Side-chain changes in a minibinder directed at an IS630 family transposase

The target was an IS630 family transposase from the Terrabacteria group, possibly a single domain of it, with the sequence: MEFFNLKTKQKVQIPDSELKKRRSVRTTSGGKRQERYAAIAVVHEGGKPLQLFKFINKETFDSLDVPETN

The starting binder was an 84-residue miniprotein with the sequence: SIDELIELIDDYVDELAELAERLDEVSFVGEEQESEPARALFRRRGGEIRRRFPGIDAETLVLLATVLATEGSRDAVRRFLEQQ

The two are predicted to dock like this:
């Protein structure tokens, strides 16, 4: 899966074996219930962890065979 | 104000998350979008934000949107803005 590293300003390919996925629920400012799905990767920049993030749809979330994180 | 800026960025994140549900493929925050609809959304919402807050650049806007999307906390974004 491709991510954009904001710190290096470069696109990064992350193998599925290194991904985690997240779901959350938010009430928007208009009072609507919104479900959010994301793919998350952790890379190391200078020995420090950096989290990479992108939104995905529910179909992609369900099909990803990766650990779910909170 | 900082609170107004955070609210506008939060609204952008809400729209981006909704857009991601309608697309088959994953969306990326910012001008380096994987899809044209996501890029158009950033240009529209990011443009509105940057016109009202001309001191914020596109890269900072994407960073703040990412923090709001991942942590869901306005306090984290406020702390970041106060450090800049």
């Amino acid at each position: 899966m491709e991510f954009f590293n904001l710190k290096t300003k470069q696109k990064v390919q992350i193998p599925d074996s290194e991904l985690k996925k997240r779901r959350s629920v938010r009430t928007t400012s208009g009072g609507k219930r919104q479900e959010r799905y994301a793919a998350i990767a952790v890379v190391h920049e200078g020995g420090k962890p950096l989290q990479l993030f992108k939104f995905i749809n529910k179909e992609t979330f369900d099909s990803l065979d990766v650990p779910e994180t909170n | 104000s900082i609170d107004e800026l955070i609210e506008l960025i939060d609204d952008y994140v809400d729209e981006l998350a909704e857009l991601a549900e309608r697309l088959d493929e994953v969306s990326f925050v910012g001008e380096e979008q994987e899809s044209e609809p996501a890029r158009a959304l950033f240009r529209r919402r990011g443009g509105e934000i940057r016109r009202r807050f001309p001191g914020i650049d596109a890269e900072t806007l994407v960073l703040l949107a990412t923090v709001l999307a991942t942590e869901g906390s306005r306090d984290a974004v406020r702390r970041f803005l106060e450090q800049q």

The site lay mainly on the target's strands. It combined hydrophobic side chains, notably target F4, L6, F53 and F55, with basic ones such as target K9, R22, R26, R36 and K54. The binder met this surface with helix 1, the long loop that follows it, and helix 3. All structures were computer models, and all effects on binding were predicted from them rather than measured. Each mutant was built on and compared with the reference, meaning the best design up to that point. Residues below belong to the binder unless assigned to the target.

The first mutant, T70->Y, changed a helix 3 threonine that lay against target F53 and formed a backbone hydrogen bond to target R22. It was predicted to be damaging, and the starting design remained the reference. No reliable bound arrangement emerged, possibly because a tyrosine ring was too large for the space beside target F53.

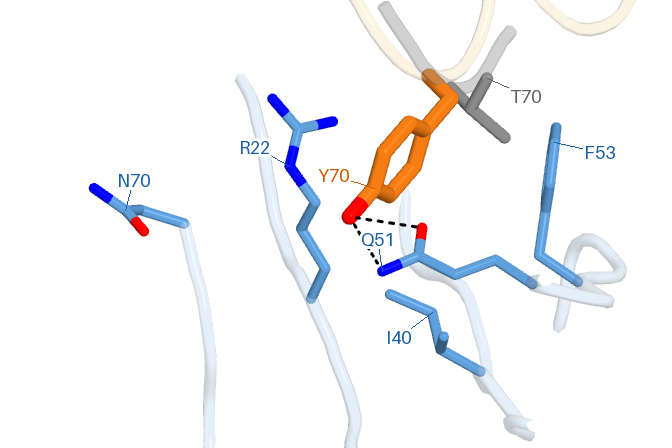
T70->Y, with the old side chain in gray, the new one in orange, and target residues including R22, Q51 and F53 in blue. The close-ups each come from a single predicted structure, whose polar contacts are dashed; the text counts only contacts that most of the models share.

In helix 1, D11->Q replaced an aspartate that was hydrogen-bonded to target S29. The change was predicted to be advantageous and entered the reference. Glutamine only grazed target S29, so the contacts did not explain the gain. Removing one charge from a very acidic stretch of helix may have eased repulsion within the binder.

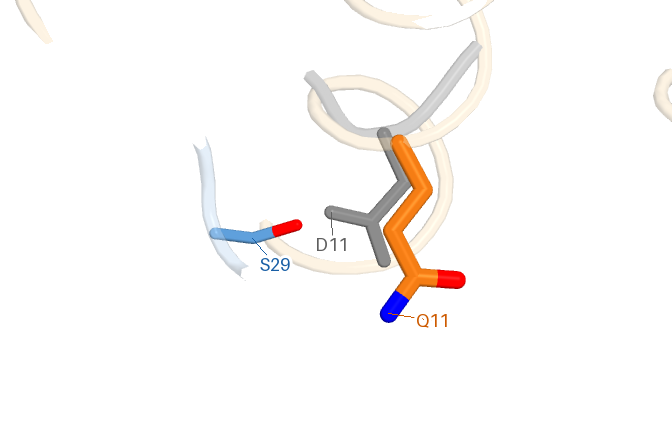
D11->Q beside target S29.

D14->Q/R22->K altered two positions in helix 1. D14 formed salt bridges with target R26 and R36, rested on target T28, and made hydrogen bonds with target S29 and Q34, whereas binder R22 had no steady partner on the target. The pair was predicted to be severely damaging and was discarded. The complex could not be modelled with confidence. A longer, neutral side chain may have fitted poorly between the target arginines, but its effect could not be separated from that of the lysine.

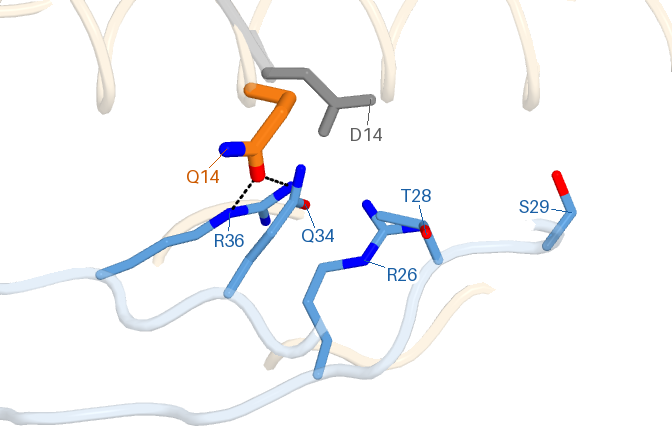
D14->Q among target R26, T28, S29, Q34 and R36.

V13->R exchanged a helix 1 valine that sat against the ring of target F55. The prediction was strongly damaging, and valine stayed. The mutant had no dependable placement on the target, probably because a long, charged side chain was hard to bury where a compact hydrophobic one had been.

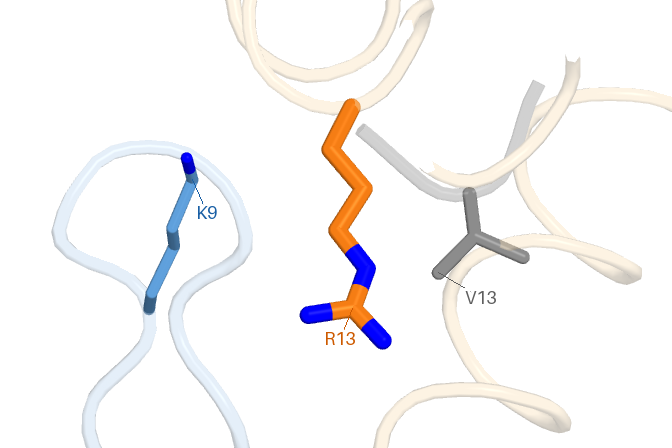
V13->R near target K9, with the old binder laid onto the new pose.

The loop residue changed in E34->W had mixed surroundings, with a salt bridge to target K54 but a like charge nearby in target E2. Tryptophan was predicted to be damaging and was not kept. The resulting pose was uncertain. Any relief of repulsion may have been outweighed by losing the salt bridge and placing a bulky ring among charged groups.

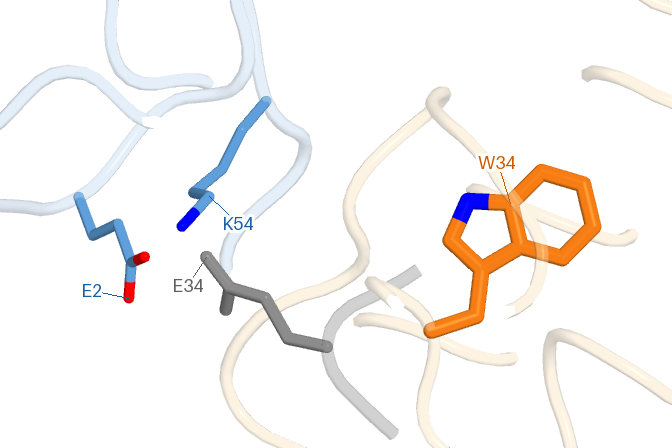
E34->W with target E2 and K54.

V29->A/G72->E combined changes in two loops, where V29 touched target F4 and G72 made no lasting contact. This mutant, predicted to be advantageous, became the reference. A29 still reached target F4, and E72 formed a hydrogen bond to target S24. Elsewhere, D24 gained a main-chain hydrogen bond with target N57 and E25 settled against target I56, while contacts from E21 to target Y37 and from L23 to target N57 disappeared. Either the new polar contact or a reseating of the long loop could have accounted for the gain.

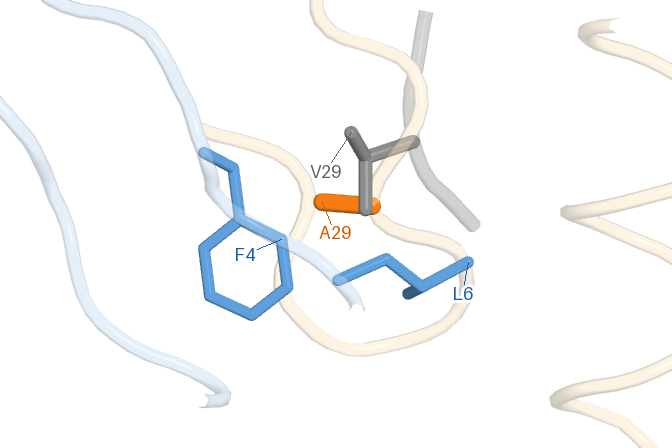
V29->A next to target F4 and L6.

F28->Y added a hydroxyl to a loop phenylalanine that nestled against target F53 and F55. It was predicted to be severely damaging, leaving the reference unchanged. Tyrosine retained both partners, so the contacts offered no explanation. One possibility was that the hydroxyl was crowded or lacked a hydrogen-bond partner in this aromatic cluster.

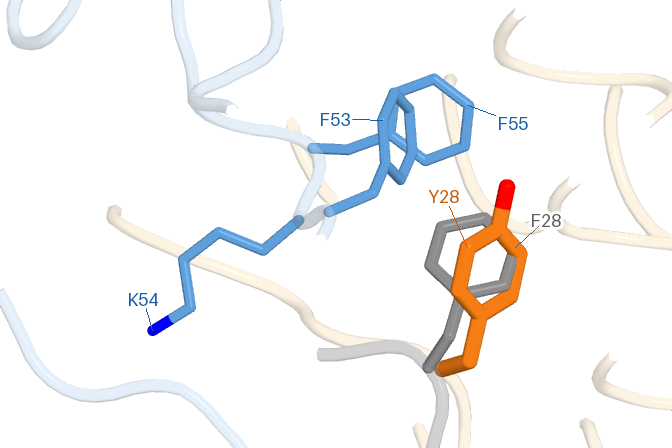
F28->Y alongside target F53, K54 and F55.

The same phenylalanine was changed in V26->Q/F28->L, together with a valine whose backbone paired with that of target F55. The combination was predicted to be tolerated but was not adopted. Q26 preserved the backbone bond, which needs no particular side chain, and L28 touched target F53 but no longer target F55. A smaller, fully nonpolar residue thus seemed adequate at position 28, at least in this pairing.

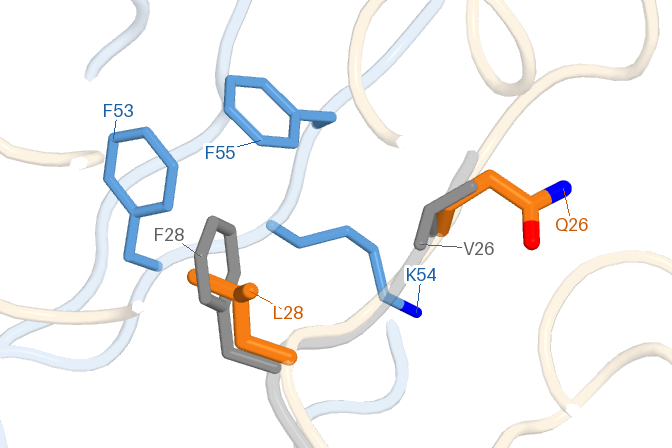
V26->Q/F28->L with target F53, K54 and F55.

E25->N/F28->D again replaced the ring lying on target F53 and F55, along with a glutamate that lay across target K54 and I56 and formed a salt bridge with that lysine. The predicted effect was highly damaging, and neither change was retained. No well-defined complex was obtained. A carboxylate facing aromatic rings and the loss of the salt bridge were both plausible causes.

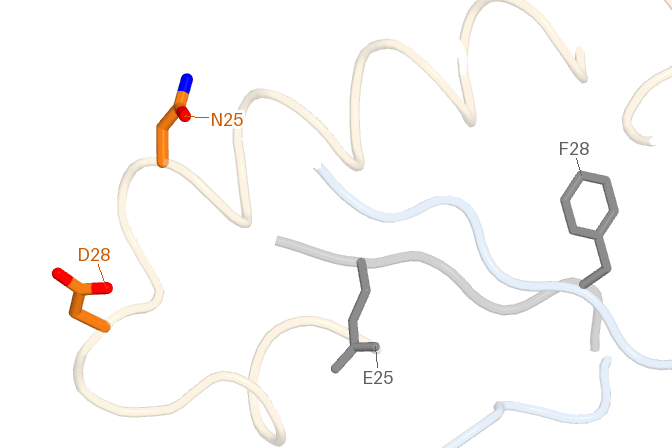
E25->N/F28->D, with the old binder laid onto the new pose and no target residue close enough to be drawn.

In E7->Q/E25->R, a helix 1 glutamate that only brushed target S29 was neutralized, and the charge facing target K54 was reversed. This pair was also predicted to be severely damaging and was set aside. Its position on the target was unresolved. Repulsion between R25 and target K54 seemed the likelier cause, although a contribution from Q7 could not be excluded.

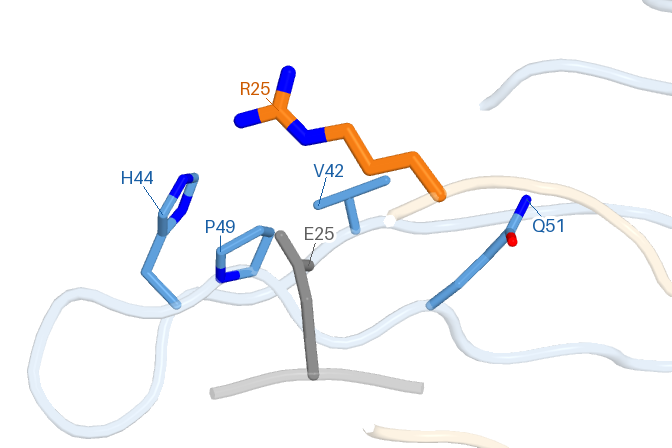
E25->R with target V42, H44, P49 and Q51, the old binder being laid onto the new pose.

L16->K put a charged residue in place of a helix 1 leucine that contacted target F55. It was predicted to be neutral, and the reference kept leucine. Lysine still lay against target F55, presumably using its methylene groups while its amine stayed in solvent. Q33 took over from E32 at target F4, and A69 and E72 gained a backbone hydrogen bond and a salt bridge, respectively, with target R22.

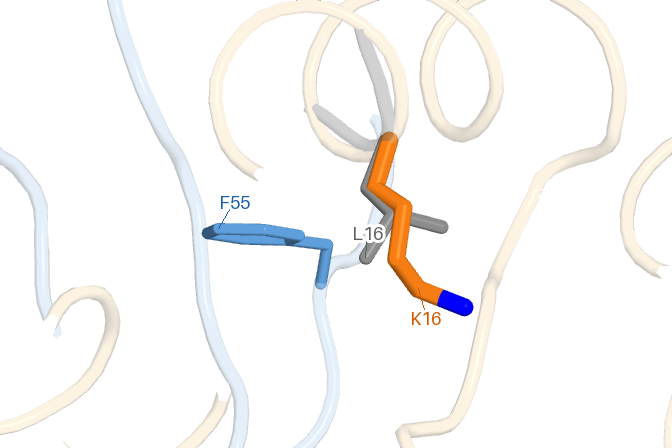
L16->K beside target F55.

E32->F/V62->F introduced two aromatic rings, one where the loop met target F4 and one where helix 3 met target L6. Together they were predicted to be damaging and were dropped. F32 reached target F4 and K9, and F62 stayed on target L6, so these contacts did not account for the decline. The extra bulk may have been awkward to accommodate at either position.

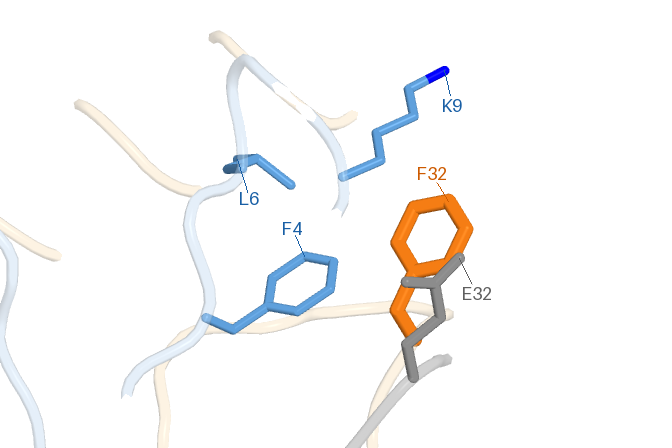
E32->F near target F4, L6 and K9.

T66->H/T70->A replaced threonines on successive turns of helix 3. T66 had scarcely reached target F53, while T70 rested on that ring and bonded through its backbone to target R22. The mutant was predicted to be advantageous, and both changes were carried forward. H66 spanned target L6 and F53, and A70 preserved the contacts of threonine. A69 and E72 also engaged target R22, though they had done so in L16->K without net benefit. Fuller packing by histidine was therefore a reasonable explanation, but neither change was tested alone.

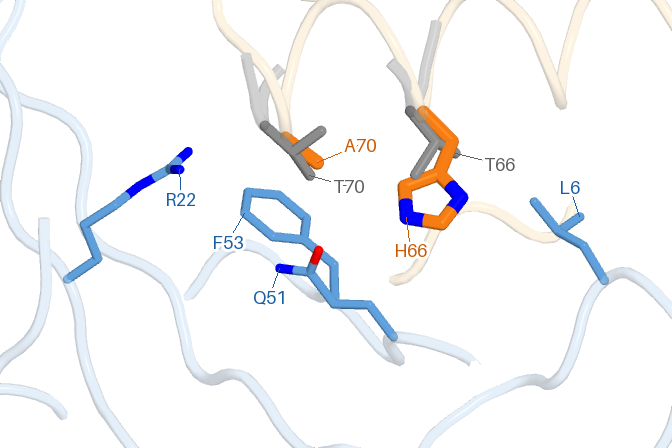
T66->H/T70->A with target L6, R22, Q51 and F53.

Just beyond helix 1, D24->G removed the side chain of a residue that held target N57 through both main-chain and side-chain hydrogen bonds. Glycine was predicted to be advantageous, giving a new reference. The main-chain bond survived, E72 came to rest against target R22, and a salt bridge between E18 and target K32 was lost. The wider range of backbone angles open to glycine may have let the loop meet the target with less strain.

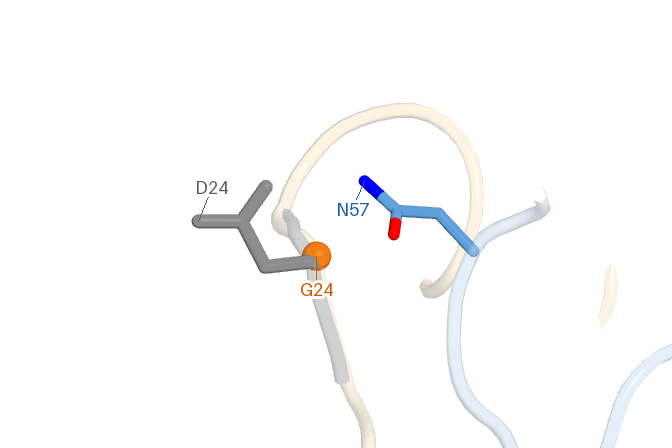
D24->G next to target N57.

D14->G/A70->S removed the aspartate bridging target R26 and R36 and added a hydroxyl to the alanine beside target R22 and F53. The pair was predicted to be tolerated, without displacing the reference. G14 kept only its backbone hydrogen bond to target Q34, and S70 made the same contacts as alanine. Unless serine compensated, the D14 salt bridges were dispensable, which suggested that lost charge alone did not explain the result for D14->Q/R22->K.

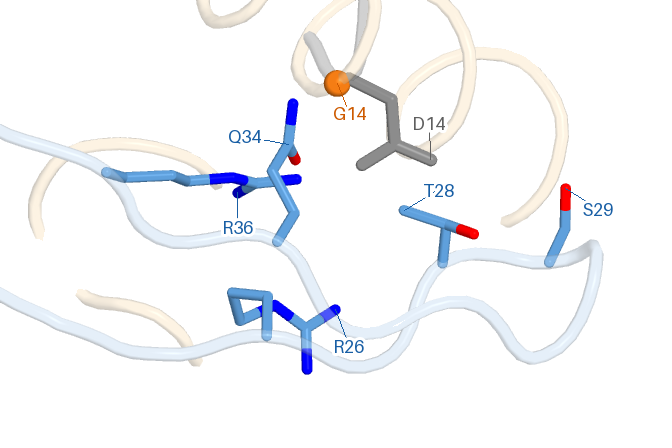
D14->G among target R26, T28, S29, Q34 and R36.

E21->M/P37->A changed a helix 1 glutamate, which touched target N57 and hydrogen-bonded to the backbone of target K58, and a helix 2 proline with no steady target contact. The predicted effect was neutral, so the reference stood. M21 lay against target Y37 and N57, while A37 remained unengaged. New packing may have offset the lost hydrogen bond.

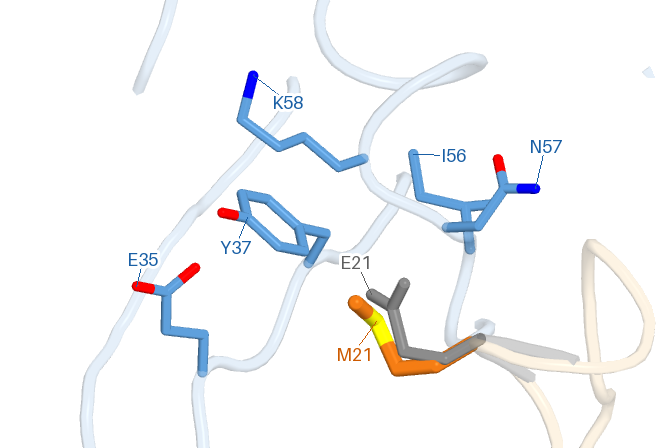
E21->M with target residues including Y37, N57 and K58.

D10->H/E25->V replaced two acidic residues, the salt-bridge partners of target R26 and K54 respectively. It was predicted to be strongly damaging and was rejected. H10 only skimmed target T27, S29 and R36, and V25 touched target K54 and I56 without pairing charges. D14 also lost its bridge to target R26. New contacts from S27 and F28 to target K54 apparently could not make up for the lost charge pairs, though the share of each change was unknown.

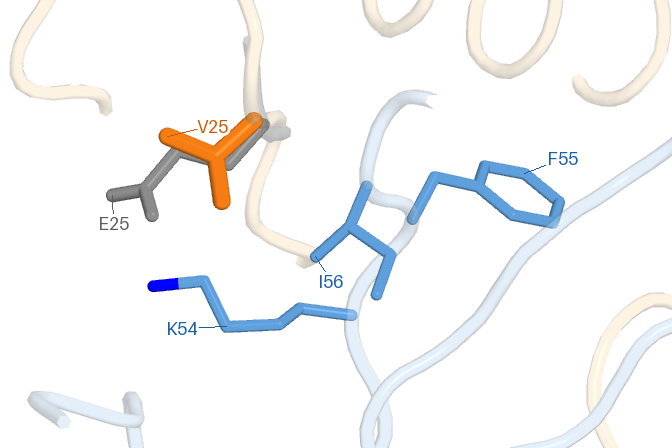
E25->V alongside target K54, F55 and I56.

In helix 3, L63->E replaced a leucine in marginal contact with target L6. The change was predicted to be tolerated and was not taken further. Glutamate made no consistent contact with the target, suggesting that this position lay at the rim of the interface and contributed little.

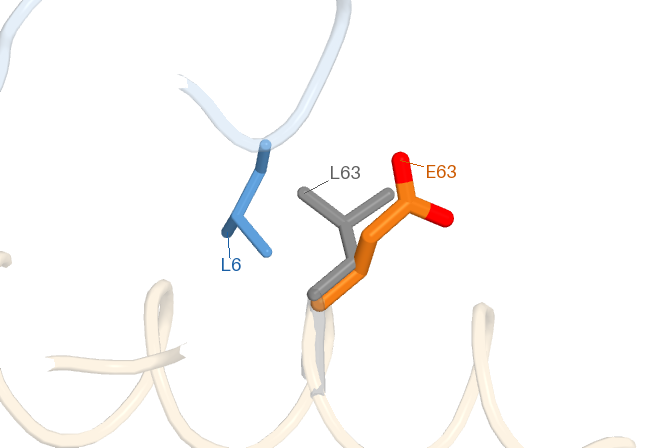
L63->E near target L6.

E21->P revisited the glutamate that contacted target N57 and the backbone of target K58. Proline was predicted to be neutral, and glutamate was retained. P21 made only slight contact with target N57. L16 lost its packing with target F55 as V26 gained it, and E34 drew away from target E2 and K11. Proline usually disrupts helices, but may have cost little so near the end of helix 1.

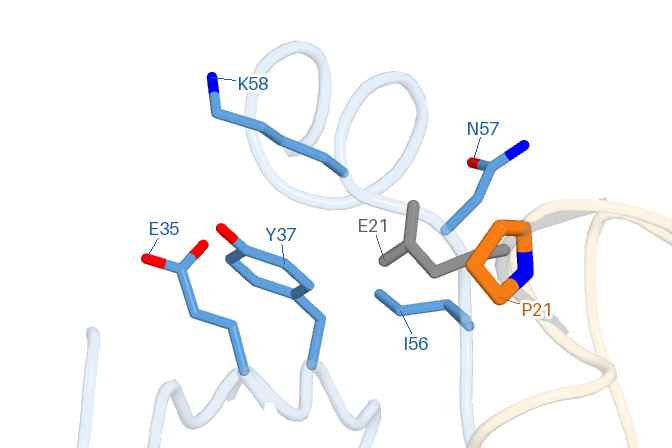
E21->P with target E35, Y37, I56, N57 and K58.

The best design overall carried D11->Q/D24->G/V29->A/T66->H/T70->A/G72->E. It had a confidently modelled interface and was predicted to be far better than the starting binder. Its sequence was: SIDELIELIDQYVDELAELAERLGEVSFAGEEQESEPARALFRRRGGEIRRRFPGIDAETLVLLAHVLAAEESRDAVRRFLEQQ

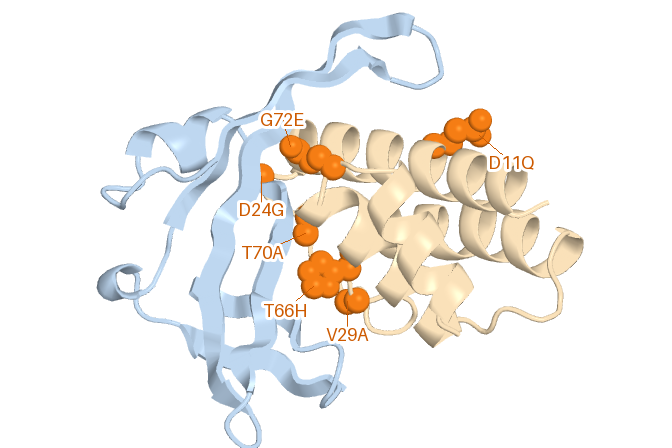
The whole final complex, with the target in pale blue, the binder in pale orange, and the side chains that differ from the start as orange spheres.

Taken together, the predictions favored a binder that covered target F53 and F55 with nonpolar side chains, supplied by V13, A17 and A20 in helix 1, F28 in the loop, and A69 and A70 in helix 3. Position 13 was better served by compact valine than by arginine, and position 28 accepted phenylalanine or, in one pairing, leucine, but not tyrosine. Position 70 suited a small residue, with alanine favored in combination with histidine at 66. Added aromatic bulk was disfavored at 70, at 34, and at 32 and 62 together. The loop paired its backbone with target F55 and N57 through positions 26 and 24, and glycine was preferred to aspartate at 24.

Around this core, the predictions favored acidic residues facing the target's basic ones, with D10 at target R26, E25 at target K54 and E72 at target R22. Every mutant that lost E25 was predicted to be severely damaging, although each carried a second change. Not every acid was needed, since glutamine was preferred at 11, and D14 could give way to glycine in one pairing, though not to glutamine in another. Positions 16, 21 and 63 accepted quite different side chains and appeared to offer the most freedom for further design.